Biochemist: The target is a DUF427 domain-containing protein from Paracoccaceae, and the site mixes exposed hydrophobic side chains with charges and open backbone groups. How does a helical minibinder cover the greasy parts while satisfying the polar ones?

The target sequence is MTDASDHTGLDLTIRPAEGKWVAYTGGAIYAETSAAIELVAGDLPPVIFFPRADVAMAFFDRSSKATHAPGMGEATHFSIDAKSKVLDSAALSYEAPEAGAEAIRDYVTFNTDVVTVEKH

The 89-residue starting binder is SFFFAFDSEEMREFMERMVEAFRKKMERGAFDLDDEDDREWAREQVRVMLKNLLRRIGVRLSDEEFDRLVEELFAELMRRLREILREAQ

Here is the predicted structure of the unmutated complex.
């Protein structure tokens, strides 16, 4: 199994996500796009990635935290400066993805524990 | 014209949040008002956030109205950031 398939033998599909997608929390929208991509692995919920150009990065602060996602690469973490509080590690980007995950380069995905991601 | 076009609490909060976000970036050296690439990045941030705000509040503008408003908000943002920078030094 190559490093790009470190989703533990699950078939990994990266494809355009149908429709318009929105990421929001605390009464504010932080991303909206019709050009999202989704990463699907087995029966896991799809992971929605937003083009960086459609993300309100002005409200994001890059943190020094870096984690490694086998098969995808090093994740850059961002906090979101929301109206009432700072949301730590609320967004991730893979700025140097491993082979097999090149399609997510510089896309942004959100931590759905604290950011709502919906198809509209 | 800016306040006339945006006389709502949501629009005032939008500008205040943008100014604060960019102020923090300037303080950290992550945004340079004198760098053309950074100014273009800021213009695109205004565009993204305005699009998101209008969708949330249900306001629709023509492409021309939207583009004009982006330029007005961008100019006001730059003016406020210049003032902040001048007051700091």
């Amino acid at each position: 199994m190559t490093d790009a398939s470190d989703h533990t033998g699950l078939d990994l599909t990266i494809r355009p996500a149908e429709g318009k997608w929105v990421a929001y929390t605390g009464g504010a929208i932080y991303a909206e796009t019709s050009a999202a991509i989704e990463l699907v692995a087995g029966d896991l919920p799809p992971v929605i990635f937003f083009p960086r150009a459609d993300v309100a990065m002005a409200f994001f602060d890059r943190s020094s935290k870096a984690t490694h996602a086998p098969g995808m690469g090093e994740a850059t973490h961002f906090s979101i400066d929301a109206k009432s509080k700072v949301l730590d590690s609320a967004a991730l980007s893979y700025e140097a993805p491993e082979a097999g995950a090149e399609a997510i380069r510089d896309y942004v995905t959100f931590n759905t524990d604290v950011v709502t991601v919906e198809k509209h | 014209s800016f306040f006339f076009a945006f006389d709502s609490e949501e629009m005032r909060e939008f500008m205040e949040r943008m100014v604060e976000a960019f102020r923090k970036k300037m303080e950290r050296g992550a945004f340079d008002l004198d760098d053309e690439d950074d100014r273009e990045w800021a213009r695109e941030q205004v565009r993204v956030m305005l699009k998101n705000l209008l969708r949330r509040i249900g306001v629709r503008l023509s492409d021309e109205e939207f583009d004009r408003l982006v330029e007005e908000l961008f100019a006001e943002l730059m003016r406020r950031l210049r003032e902040i920078l001048r007051e700091a030094q």

Structural biologist: We can compare variants with the template, the best design so far. Every structure and outcome here is predicted, with no binding measured.

Biochemist: In the binder's first helix, K25 touches target A58, hydrogen-bonds to the F60 backbone and pairs with D61. In its second, M49 touches target F59. Is K25G with M49S favourable?

Structural biologist: No, it is predicted to be unfavourable, and no reliable pose emerges. Both edits strip away contacting side chains, so either could be responsible.

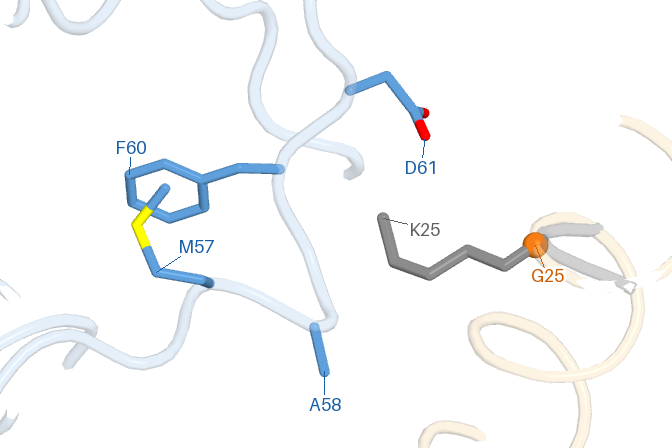
K25G overlaid on the template's pose near M57, A58, F60 and D61, with the old side chain gray, the new orange and target residues blue. Here and below, any dashes link polar atoms that lie close in one sampled model; the text goes by what most predictions agree on, which may be fewer bonds.

Biochemist: Binder R55, in the second helix, touches target I29 and H120 and pairs with E32, but lies near positive K20. Is R55W expected to increase affinity?

Structural biologist: Yes, a large increase is expected, and this becomes the template. Tryptophan covers target K20, V22, I29, E32 and H120, while binder K51 takes over pairing with E32. Relieving repulsion and burying hydrophobic surface probably both help.

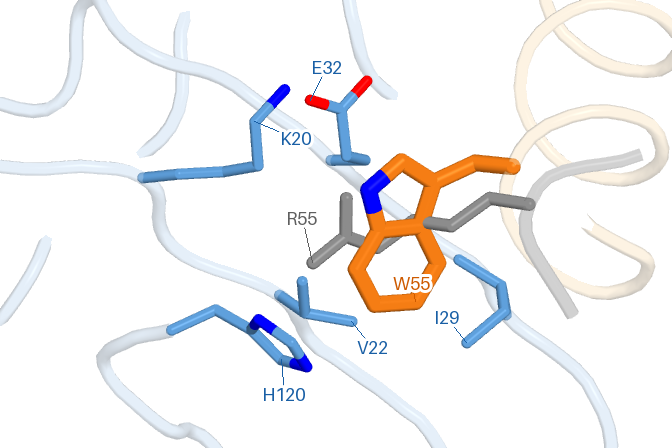
R55W with target K20, V22, I29, E32 and H120.

Biochemist: Binder K24 pairs with target D81, and K25 with D61. With K24R and K25R, does the binder hold on differently?

Structural biologist: Yes, its predicted hold weakens. R24 still pairs with target D81, but R25 retains only the F60 backbone bond. Charge alone seems insufficient, though the edits aren't separated.

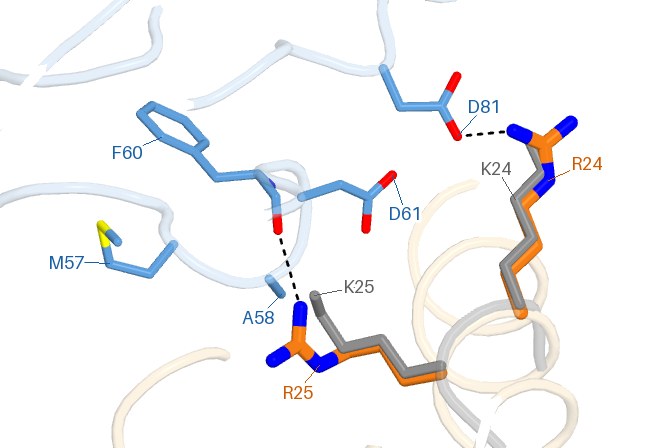
K24R and K25R with target A58, F60, D61 and D81.

Biochemist: Binder R17, in the first helix, hydrogen-bonds to target Y30 and lies against F59 and K83. Is R17K favourable?

Structural biologist: No, the prediction is unfavourable. Lysine only grazes target F59, perhaps because it lacks arginine's reach and flat, hydrogen-bonding end.

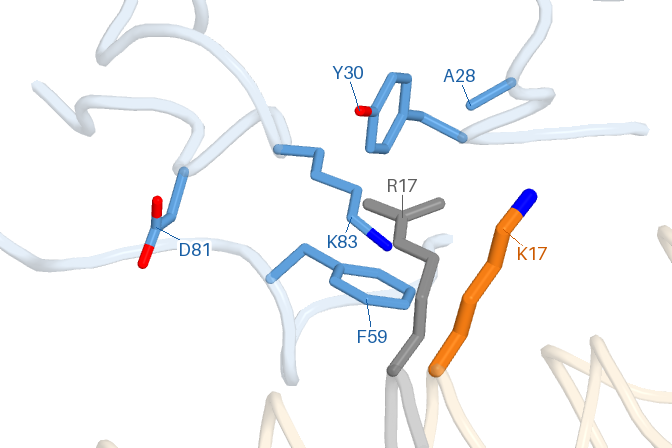
R17K with target Y30, F59 and K83.

Biochemist: Binder M49 touches target A58 and F59, and N52 touches I29. Should M49I with N52L raise affinity?

Structural biologist: Yes, an increase is expected, and both edits enter the template. I49 meets target A56 and F59, while L52 spreads across I29, Y30, A31 and E32. Broader hydrophobic packing plausibly outweighs contacts lost at binder V48 and K51.

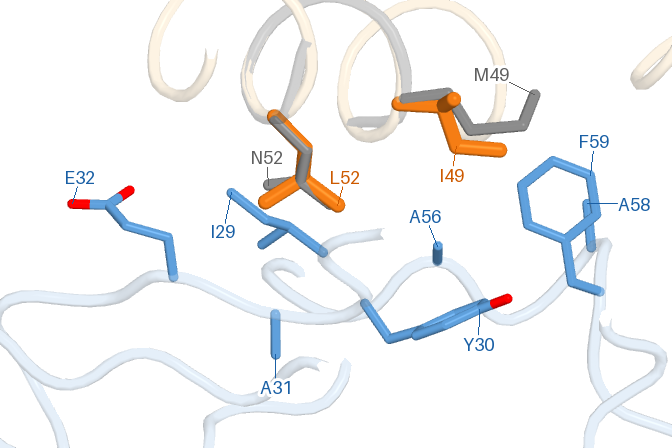
M49I and N52L with target I29 through E32, A56 and F59.

Biochemist: Binder A21 and I49 both touch target F59. Do A21V and I49K change the hold?

Structural biologist: Yes, the predicted hold is much weaker, with no dependable pose. Valine may crowd the ring, or lysine may bury an unpaired charge.

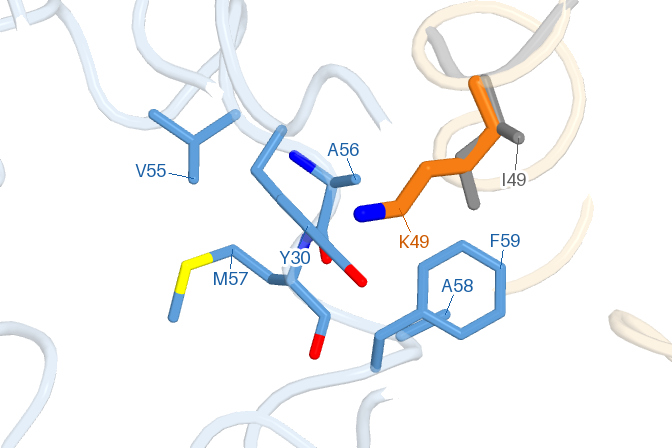
I49K overlaid on the template's pose near target A56 and F59.

Biochemist: Binder E13 pairs with target K83, and W41 rests on M57 and A58. Is E13D with W41M favourable?

Structural biologist: No, it is computed to be unfavourable. D13 keeps its salt bridge, but M41 makes no lasting contact, and binder K25 loses target D61. I suspect the missing ring.

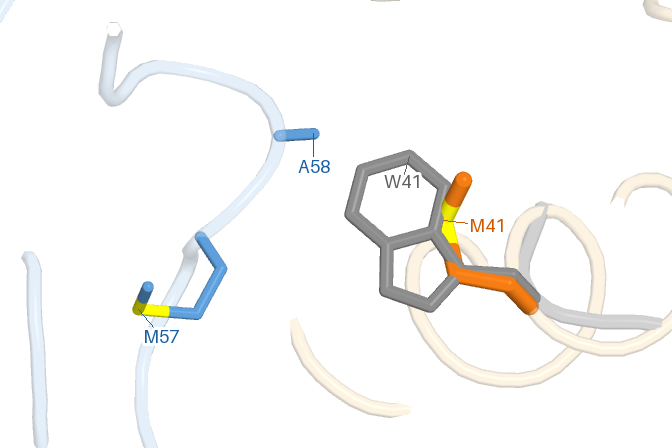
W41M with target M57 and A58.

Biochemist: Binder K25 contacts target A58, F60 and D61. Is K25D alone expected to increase affinity?

Structural biologist: No, a large decrease is expected. Aspartate faces target D61, likely turning attraction into repulsion. Binder K24 picks up D61 and M18 reaches F59, without compensating.

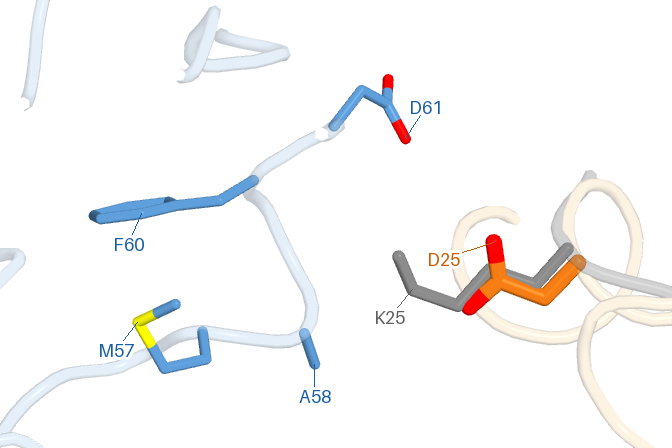
K25D with target A58, F60 and D61.

Biochemist: Take K25L, at that same position, with R56Y, where the binder's arginine touches target I29. Does the hold change?

Structural biologist: Yes, it loses much of its modelled hold. Y56 still touches target I29, but L25 only brushes A58 and F60. The loss of lysine's polar bonds is the likelier cause.

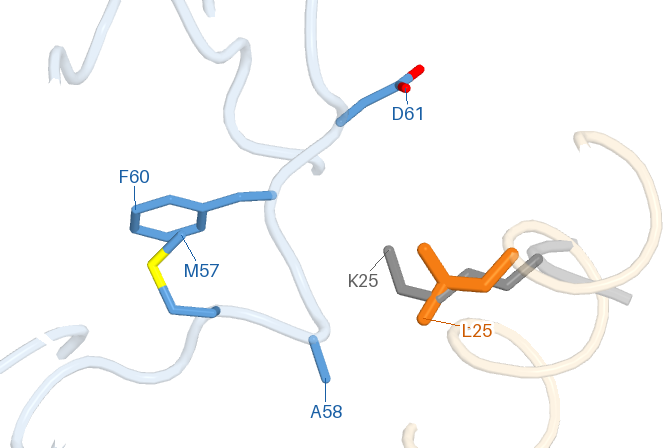
K25L with target A58, F60 and D61.

Biochemist: Binder K25 and R28 both pair with target D61. Is K25E with R28E favourable?

Structural biologist: No, it is predicted to be strongly unfavourable, and the pose is uncertain. Two acids would presumably repel that aspartate.

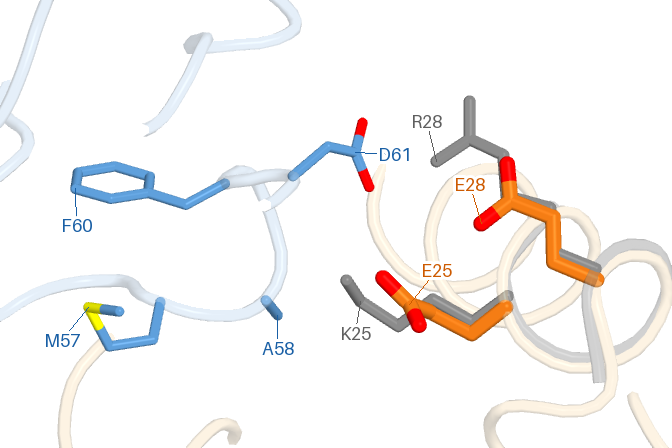
K25E and R28E overlaid on the template's pose near target F60 and D61.

Biochemist: Binder R17 now touches target F59 and bonds to the D81 backbone, while W55 covers the patch around I29. Should R17Y with W55L raise affinity?

Structural biologist: Yes, an increase is expected, and both are kept. Y17 retains those contacts and adds target K83 and a hydrogen bond to Y30. L55 touches only I29 and E32. Binder K51 regains a bond to the E32 backbone, while E13 loses K83. Neither edit can take sole credit.

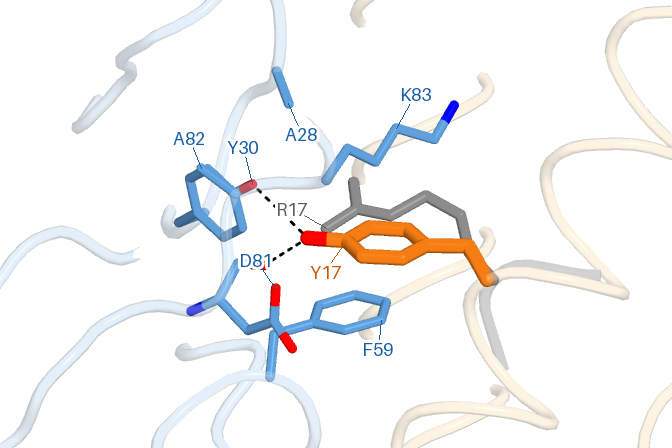
R17Y with target Y30, F59, D81 and K83.

Biochemist: Binder F6, in a loop, has no stable target contact, while Y17 engages target Y30, F59, D81 and K83. Do F6L and Y17R alter the hold?

Structural biologist: Not really; the prediction is about the same, so the template stays. L6 makes no stable contact either, and arginine reproduces tyrosine's contacts. Either seems to suit position 17.

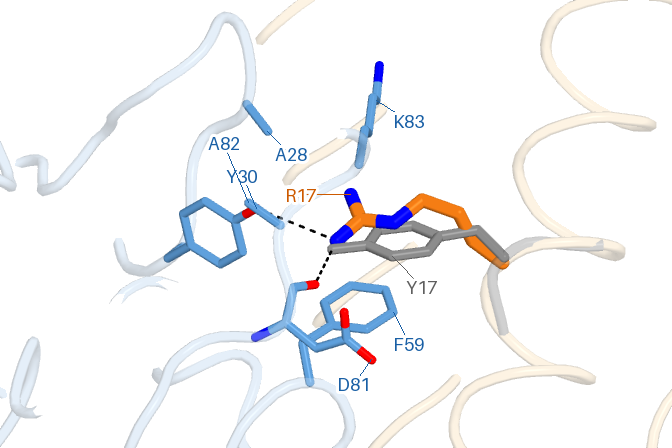
Y17R with target Y30, F59, D81 and K83.

Biochemist: Binder Y17 hydrogen-bonds to target Y30 and D81, and K25 bonds to F60 and D61. Is Y17W with K25F favourable?

Structural biologist: No, the prediction is strongly unfavourable. W17 still lies against target F59 and K83, and F25 against A58, but all those polar bonds vanish. Packing apparently cannot replace them.

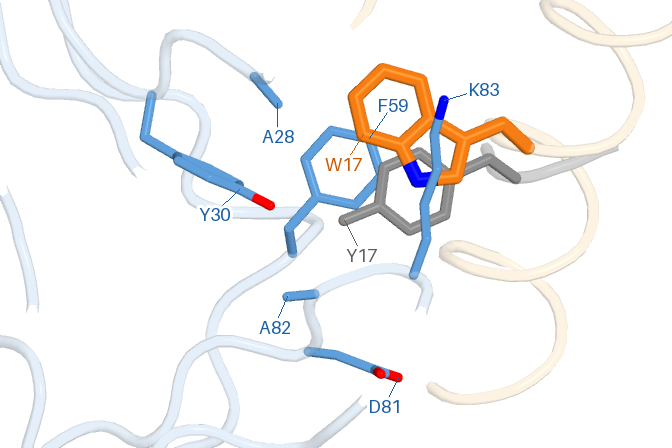
Y17W with target Y30, F59, D81 and K83.

Biochemist: Binder A21 touches target F59, and F22 touches A58. Is A21L with F22L expected to increase affinity?

Structural biologist: No, a large decrease is expected. L21 reaches target A58, F59 and D81, but L22 loses contact and binder Y17 loses its bond to Y30. Extra bulk at 21 may push its neighbours out of place.

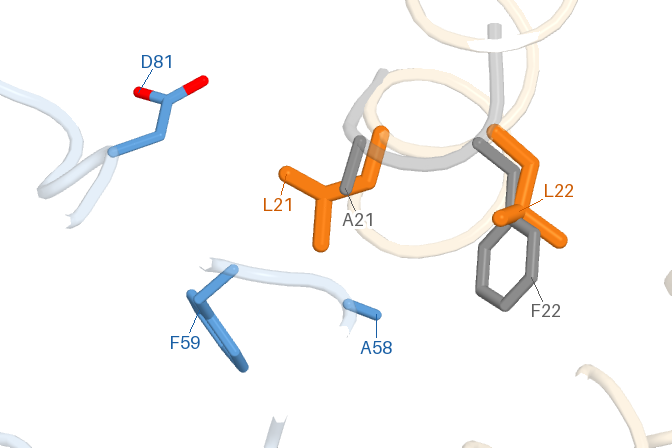
A21L and F22L with target A58, F59 and D81.

Biochemist: Binder Y17 spans target Y30, F59, D81 and K83, and L55 touches I29 and E32. How do Y17I and L55V affect the hold?

Structural biologist: The predicted hold drops sharply. I17 keeps only target F59, and V55 scarcely reaches I29 and E32. Both are probably too short, and isoleucine's side chain cannot hydrogen-bond.

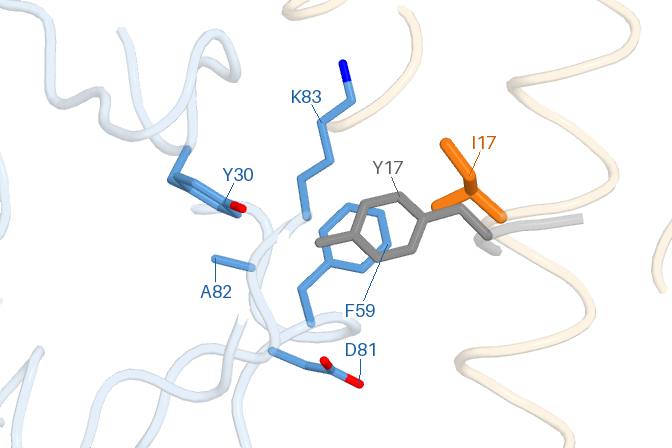
Y17I with target Y30, F59, D81 and K83.

Biochemist: Binder W41 rests on target M57 and A58. Is W41R favourable alongside Y17R, at the position facing Y30 and F59?

Structural biologist: No, it is predicted to be unfavourable. R17 preserves tyrosine's contacts, but R41 finds no lasting partner. Since Y17R appeared in a neutral variant, losing tryptophan probably explains this.

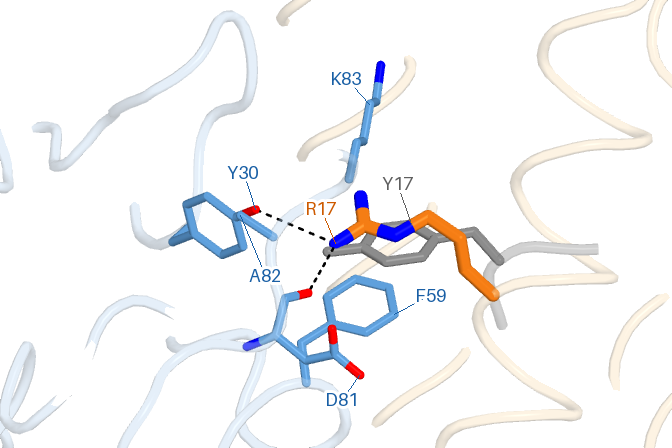
Y17R with target Y30, F59, D81 and K83.

Biochemist: Binder F14, in the first helix, and E44, in the second, make no stable target contact. Should F14L with E44A raise affinity?

Structural biologist: Yes, an increase is expected, and both are kept. Neither new residue makes a stable contact, so the interface doesn't explain the gain.

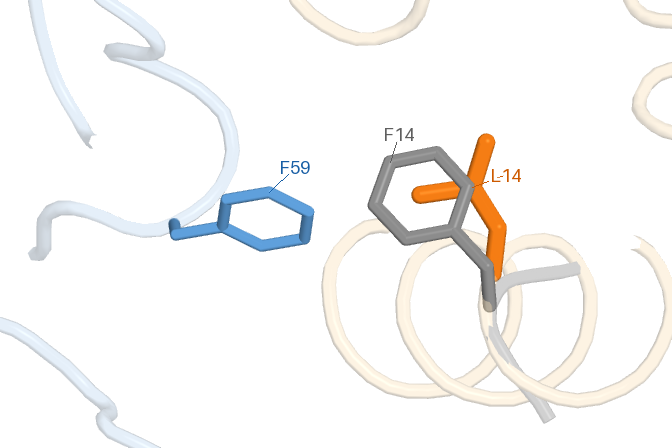
F14L with target F59.

Biochemist: Which design is best overall?

Structural biologist: That one, carrying F14L, R17Y, E44A, M49I, N52L and R55L. It is predicted to bind far better than the start, with a confidently modelled interface.

Its sequence is SFFFAFDSEEMRELMEYMVEAFRKKMERGAFDLDDEDDREWARAQVRVILKLLLLRIGVRLSDEEFDRLVEELFAELMRRLREILREAQ

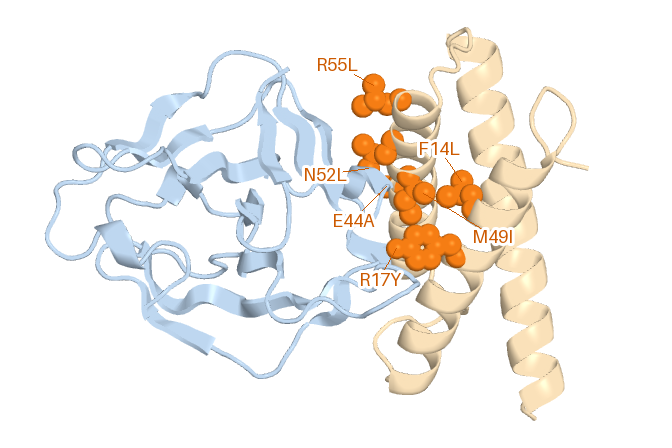
The final complex, with the target pale blue, the binder pale orange and side chains that differ from the start as orange spheres.

Biochemist: What does this target want from a binder?

Structural biologist: The predictions favour hydrophobic cover over two patches. Around target A56 through F59, that means binder W41, F22, I49 and a small A21. Along target I29 through E32, it means L52 and leucine or tryptophan at 55.

They also favour well-placed polar groups: tyrosine or arginine at binder 17 to reach target Y30 and the D81 backbone, and lysine at 25 for the F60 backbone and D61. Binder K24, R28 and K51 pair with target acids, and Q45 bonds to the backbone around M57, though Q45 and K51 are never edited.

Above all, avoid acids facing target D61. The predictions also lean against replacing binder K25 or W41, enlarging A21, putting charge at 49, or shortening 17 and 55 too far, though most of that evidence comes from paired edits.